# Minibinder swaps against a MarR family regulator

The target was a MarR family transcriptional regulator from Pseudonocardiaceae. Its site combined helical surfaces, rich in nonpolar side chains and edged with charges, with neighboring loops.

Target sequence: MAMNDPSLALIEHALGRLRRNQTRRSLGKIAEQHPPAQVDLSLIPVLYAVEEGAEAGTEGVTVGLVAERIGLDPSRASRMVGSAIQAGYVERVASQTDGRRIQLRLTDAGAKLAEEAHKFRQAFLGQAIAHWSEHDRTELARLFSRFTEDLSKTDPC

Starting four-helix binder: GLSREQRAALAKFLNADGDEDAMFKIYMAIKSNPDKEEEIIREIAEELGMDYEDVYQAIMSLMQ

This is the structural model for those sequences.
Amino acid sequence: MAMNDPSLALIEHALGRLRRNQTRRSLGKIAEQHPPAQVDLSLIPVLYAVEEGAEAGTEGVTVGLVAERIGLDPSRASRMVGSAIQAGYVERVASQTDGRRIQLRLTDAGAKLAEEAHKFRQAFLGQAIAHWSEHDRTELARLFSRFTEDLSKTDPC
Amino acid sequence: GLSREQRAALAKFLNADGDEDAMFKIYMAIKSNPDKEEEIIREIAEELGMDYEDVYQAIMSLMQ
């Protein structure tokens, strides 16, 4: 049993800080009290799930895949996908190999909204590490991507 | 650049509960409702216990 691995302790502590919830949730309340006039931002996770594209070796993005990616049961995911379609962000397309299979794709409006959210998130991250060297930012990107990929290969049982 | 106080406001904003979507929602609310900008920023400043101008500059830096 390895008892003194300081690298693992630092990683554990860093992960804990990333997951840490503030006891104050007032920024969320402020956001909720001032909804954007013409967009339902609760749909952003659906847009990200569709944008990510098909899994390797599969034909397209289905409602089932979206449910998996956003962590909701299929019926809730189906309702959110329907809302995204009704809002004009997502569209249904028939499979080219099996016309009975329905796949999902971002509309131009959905792609634009997803792009804006990505740009904001990247600006957010950039401000947090603005004082880092380019080398350190590149190394974090490489190592963190490798770390999350390795974690995704771990059998959750 | 940001002043020391503005960096502190940005740091508090970045470390407010881990709902990254809340910060994006606030950005979009300001963008789509410019008449509400002062009200929203004042509410954030009161919640964070910080000066309005420092919060304003921190948020605007994210919109660049």
């Amino acid at each position: 049993m390895a008892m003194n691995d300081p690298s693992l302790a630092l990683i554990e502590h860093a992960l804990g800080r990333l997951r840490r919830n503030q006891t104050r949730r007032s920024l969320g309340k402020i956001a909720e009290q001032h909804p954007p006039a013409q967009v339902d931002l609760s749909l952003i996770p659906v847009l990200y799930a569709v944008e990510e594209g098909a899994e390797a070796g599969t034909e397209g993005v289905t409602v089932g895949l979206v449910a998996e990616r956003i962590g909701l049961d299929p019926s809730r995911a189906s309702r959110m996908v329907g809302s995204a379609i009704q809002a004009g962000y997502v569209e249904r397309v028939a499979s080219q190999t099996d016309g009975r299979r329905i796949q999902l794709r971002l509309t131009d409006a959905g792609a634009k909204l997803a792009e804006e959210a990505h740009k904001f998130r990247q600006a957010f991250l950039g401000q947090a590490i603005a004082h880092w060297s380019e080398h350190d930012r590149t190394e974090l990107a490489r190592l963190f991507s490798r770390f999350t990929e390795d974690l995704s290969k771990t059998d959750p049982c | 650049g940001l002043s020391r106080e503005q960096r502190a406001a940005l740091a508090k904003f970045l470390n407010a509960d881990g709902d990254e979507d809340a910060m994006f929602k606030i950005y979009m609310a300001i963008k789509s409702n410019p008449d509400k900008e002062e009200e929203i920023i004042r509410e954030i400043a009161e919640e964070l216990g910080m000066d309005y101008e420092d919060v304003y500059q921190a948020i605007m830096s994210l919109m660049q």

All structures and binding effects here came from computation rather than measurement. Each variant was made from the running best and compared with it.

## Helix 2 and the target's His34 loop

The variant combining N15K, A29L and S32T underperformed in silico and was dropped. Binder Asn15 and Ala29 had grazed target Gln22 and His34, respectively, while binder Ser32 rested on target Pro36. The new complex could not be modelled reliably, and no single swap could be blamed.

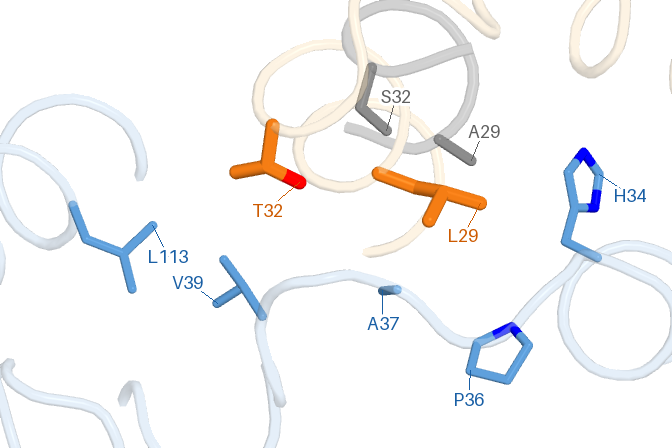
A29L and S32T near target His34, Pro36 and Ala37, with old side chains gray, new ones orange and target residues blue. Dashes in these pictures mark polar contacts in a single prediction; some don't hold up in repeat predictions, and the text doesn't count them.

N33E was predicted to be advantageous and became the running best. In the loop after binder helix 2, Asn33 had only brushed target Pro35 and Pro36, whereas glutamate lay against target Ala37. Its longer reach may have helped, though distant contacts also changed.

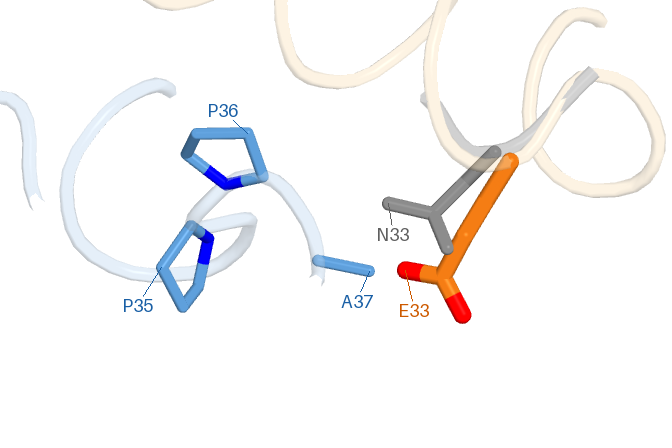
N33E beside target Pro35, Pro36 and Ala37.

On its own, A29L was predicted to be severely damaging and was discarded. Binder Ala29 had sat against target His34, and with leucine no dependable binding arrangement emerged. There was probably too little room for the larger side chain, which could also explain the earlier triple variant.

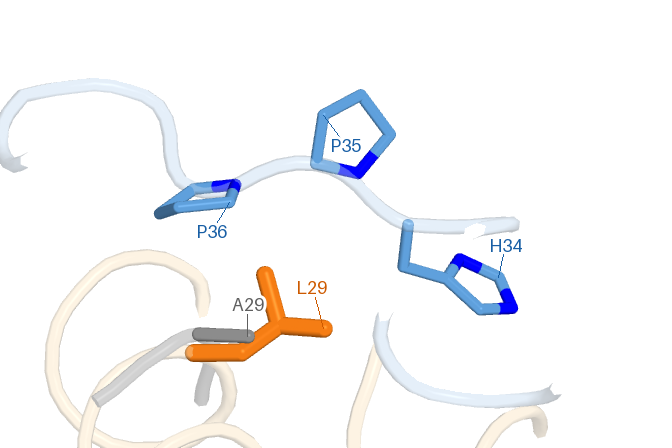
A29L beside target His34, Pro35 and Pro36.

## Helix 1 and the turn into helix 2

F13L left predicted binding essentially unchanged and was not kept. Phe13 in binder helix 1 had leaned on target Leu27, which the smaller leucine hardly reached. Binder Ala16 moved against Leu27, perhaps compensating, while binder Asp17 and Leu48 lost touch with it.

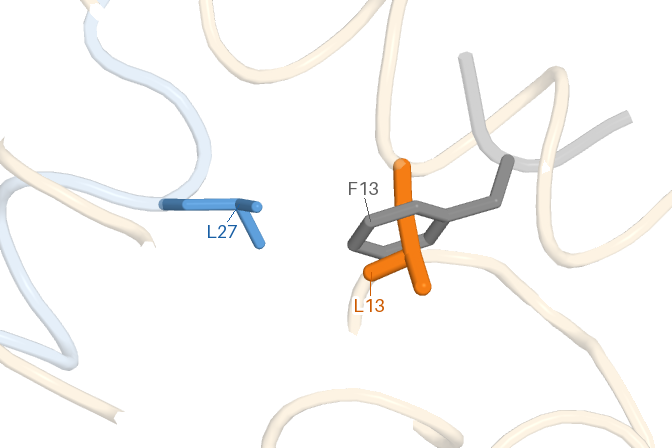
F13L opposite target Leu27.

D21E was predicted to be tolerated, without gain, so aspartate stayed. Asp21 in binder helix 2 had formed a salt bridge with target Arg121, while glutamate found no lasting partner. That ion pair apparently contributed little.

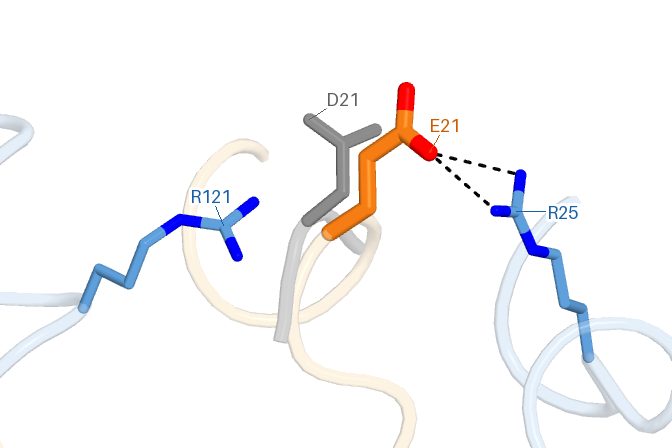
D21E near target Arg25 and Arg121.

Together, A11Q, E20P and M63G outperformed the running best in silico and replaced it. Binder Gln11 hydrogen-bonded to target Gln127, where alanine had made no stable contact. At the start of binder helix 2, Pro20 retained glutamate's contact with target Phe124 and added Arg121. Proline suits a helix's first turn and may have steadied it. Binder Gly63 skimmed target Phe120, which methionine had not engaged. The individual contributions were not separated.

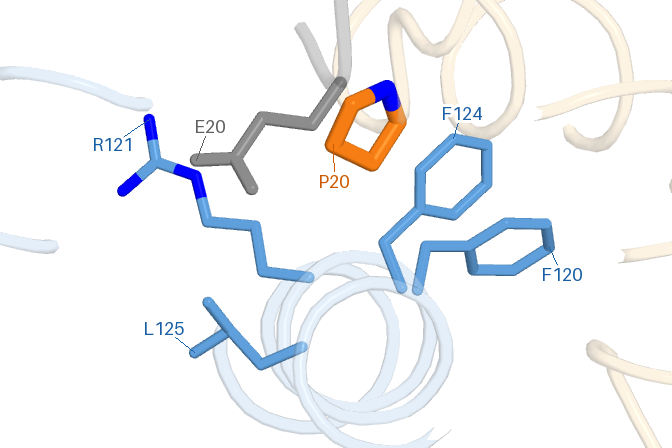
E20P near target Phe120, Arg121 and Phe124.

With L14F, predicted binding was about the same, and the swap was set aside. Binder Leu14 had covered target Phe124, Gln127 and Ala128, and phenylalanine traded Ala128 for Ala123. Binder Gln11 lost its hydrogen bond, so the extra bulk seemed to rearrange contacts without improving them.

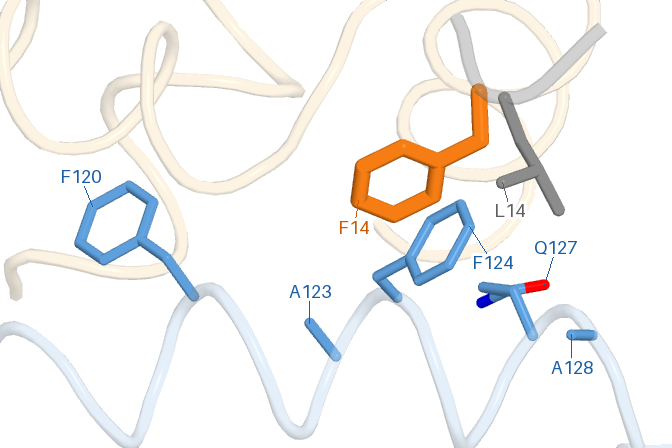
L14F against target Ala123, Phe124, Gln127 and Ala128.

D19E was predicted to diminish binding and was not adopted. Both acids, in the binder loop before helix 2, lay against target Arg25, and binder Asp17 even gained a salt bridge to target Arg24. The contacts did not explain the decline.

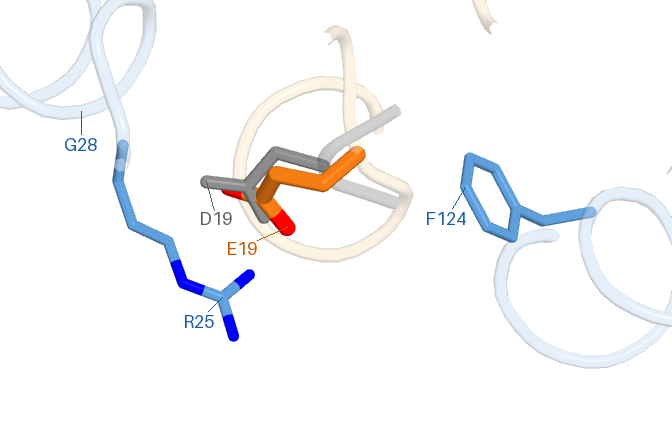
D19E near target Arg25, Gly28 and Phe124.

Predicted binding improved with L10Q, L14I and S32T, and all three were carried forward. Binder Gln10 kept leucine's contact with target Gln127 but released Ala123 and Phe124. Binder Ile14 preserved its predecessor's contacts, as did Thr32, including a hydrogen bond to the backbone of target Ala37. Elsewhere, binder Met23 met target Leu27 and binder Glu39 met target His34. A subtly better overall fit was plausible, but no single swap could be credited.

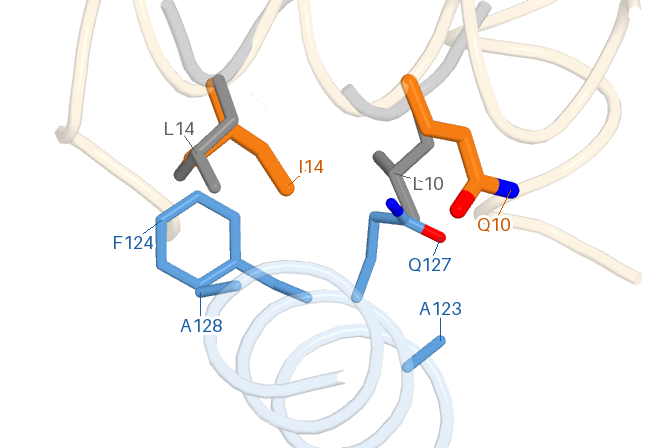
L14I and L10Q facing target Ala123, Phe124, Gln127 and Ala128.

## The faces of helices 2 and 3

F24G underperformed drastically in silico and was rejected. Phe24 in binder helix 2 had nestled among target Leu41, Glu116, Ala117 and Phe120, and without it the model found no trustworthy placement. Glycine probably both emptied a hydrophobic pocket and loosened the helix.

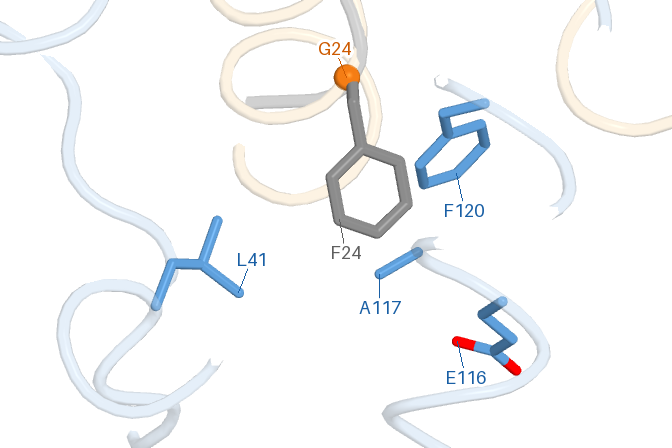
F24G amid target Leu41, Glu116, Ala117 and Phe120.

Predicted binding was reduced by E43D, so glutamate remained. Either acid in binder helix 3 hydrogen-bonded to target His34, but with aspartate, binder Leu48 lost contact with target Leu27. The shorter side chain may have held its bond at the expense of nearby packing.

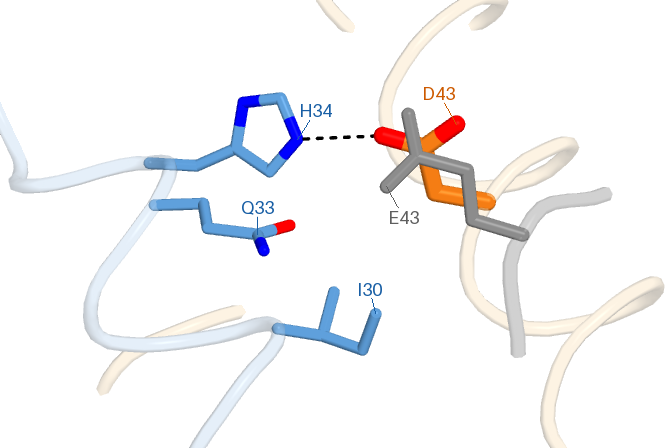
E43D near target Ile30, Gln33 and His34.

## Around target Leu27 and Phe124

Tried again on the updated binder, F13L was predicted to boost binding greatly and became the running best. As before, leucine gave up most of phenylalanine's contact with target Leu27. This time binder Asp17 gained a hydrogen bond to the backbone of target Ser26, although that bond had also appeared with E43D and so was hardly a full explanation. The swap's value seemed to depend on the surrounding sequence.

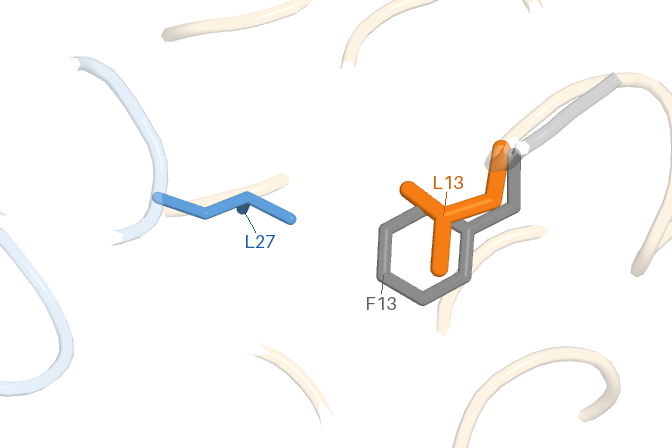
F13L beside target Leu27.

The variant with Q11K, D19E and A22S was predicted to be highly damaging and was dropped. Binder Lys11 lost glutamine's hydrogen bond to target Gln127, while Glu19, like aspartate, only grazed target Phe124. Binder Ser22 still touched target Leu27, but put a hydroxyl against a nonpolar side chain. Binder Ile14, Met23 and Leu62 also shed hydrophobic contacts. Any of the swaps could have contributed.

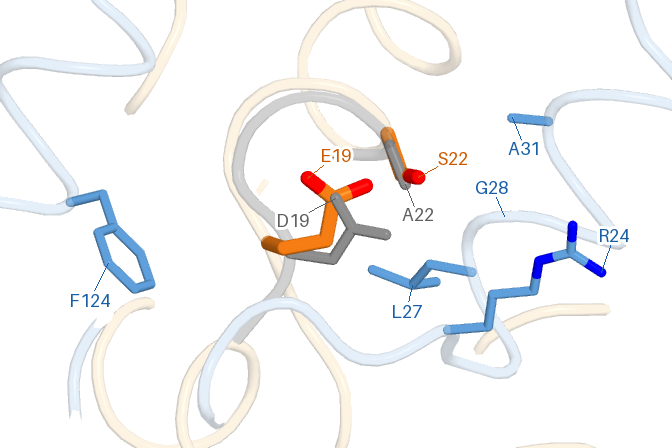
A22S and D19E near target Leu27, Gly28 and Phe124.

Combining I14V, D19I and T32I sharply reduced predicted binding, and none was retained. The binder settled differently, with the smaller Val14 disengaged from target Phe124, Gln127 and Ala128. Binder Ile19 gained contact with target Thr23, Arg24 and Phe124. Binder Ile32 touched target Ala37 and Val39 but, having no hydroxyl, lost the bond to Ala37's backbone. The hydrogen bonds from binder Gln11 to target Gln127 and binder Asp17 to target Ser26 also disappeared.

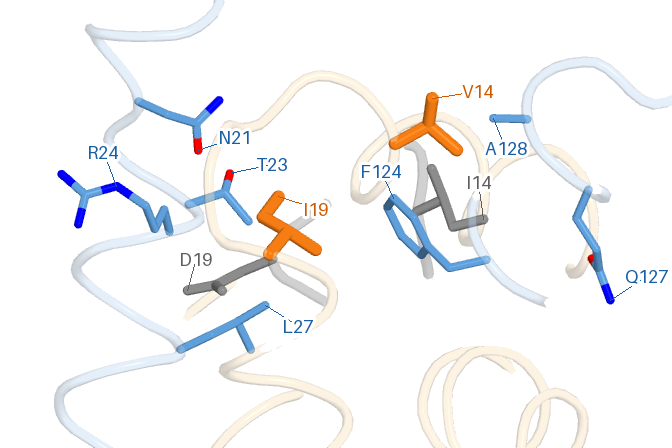
D19I and I14V near target Thr23, Arg24, Phe124 and Gln127.

D19E alone underperformed heavily in silico and was again left out. Binder Asp19 had lightly touched target Gly28 and Phe124, whereas glutamate brushed Gln22, and binder Ile14 lost target Ala128. These changes were small for such a drop. Aspartate often caps the start of a helix, a role glutamate fills less well, so the cause may have lain within the binder.

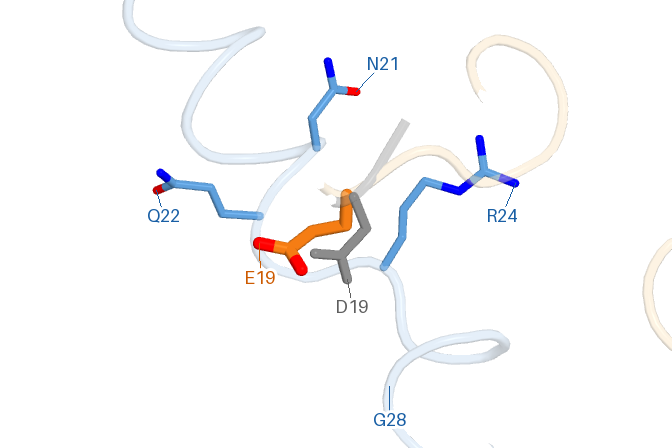
D19E near target Gln22, Arg24 and Gly28.

D17R, A22I and E43M together were predicted to diminish binding steeply and were discarded. In the binder's loop, Asp17 had hydrogen-bonded to the backbone of target Ser26 and Leu27, while arginine, unable to accept such bonds, merely skirted target Arg24. Binder Ile22 added target Gly28 to its Leu27 contact. Binder Met43 lay against target Ile30 and His34 without glutamate's hydrogen bond. The lost polar contacts were a likely, though unisolated, cause.

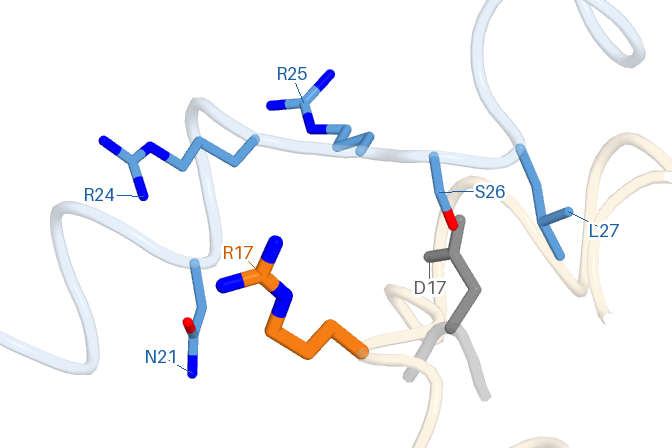
D17R near target Arg24, Ser26 and Leu27.

Predicted binding was much reduced with I14K, D17N and E39D, leaving the running best in place. None of the new binder side chains held a stable contact. Lys14 left the largely nonpolar patch around target Phe124, Asn17 lost the backbone bonds to target Ser26 and Leu27, and the shorter Asp39 no longer reached target His34. Binder Gln10 and Gln11 also released target Gln127, and the swaps' separate effects remained unknown.

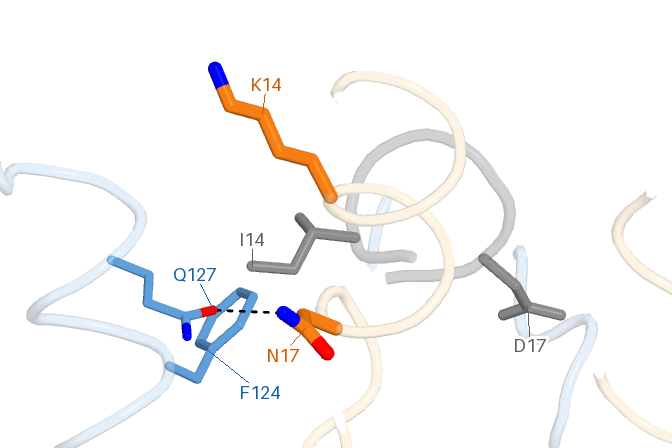
D17N and I14K with target Phe124 and Gln127, the old binder overlaid on the new pose.

## The interface as a whole

The best design carried L10Q, A11Q, F13L, L14I, E20P, S32T, N33E and M63G. It far outperformed the start in silico, and its interface was modelled with confidence.

Final sequence: GLSREQRAAQQKLINADGDPDAMFKIYMAIKTEPDKEEEIIREIAEELGMDYEDVYQAIMSLGQ

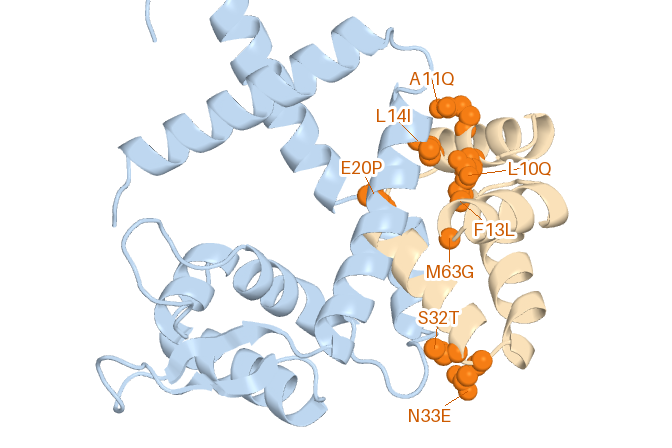
The final complex, with the target pale blue, the binder pale orange and side chains differing from the start as orange spheres.

The predictions favored a hydrophobic center: binder Phe24 among target Leu41, Ile44, Ala117 and Phe120, supported by binder Met23, Tyr27 and Leu62 on target Phe120. Against target Phe124, binder position 14 suited a sizable nonpolar residue such as isoleucine or leucine, and the best design placed Pro20 there too. Binder Leu13 was preferred to phenylalanine only after other swaps had accumulated.

Around that center, the favored designs hydrogen-bonded through binder Gln11 to target Gln127, Asp17 to the backbone of target Ser26 and Leu27, Thr32 to the backbone of target Ala37, and Glu43 to target His34. They also had binder Glu33 reaching target Ala37.

The predictions argued against removing binder Phe24, enlarging Ala29 to leucine, lengthening Asp19 or shortening Glu43. Valine or lysine at binder position 14 and replacements for Asp17 also looked unfavorable, though they were tested only alongside other swaps.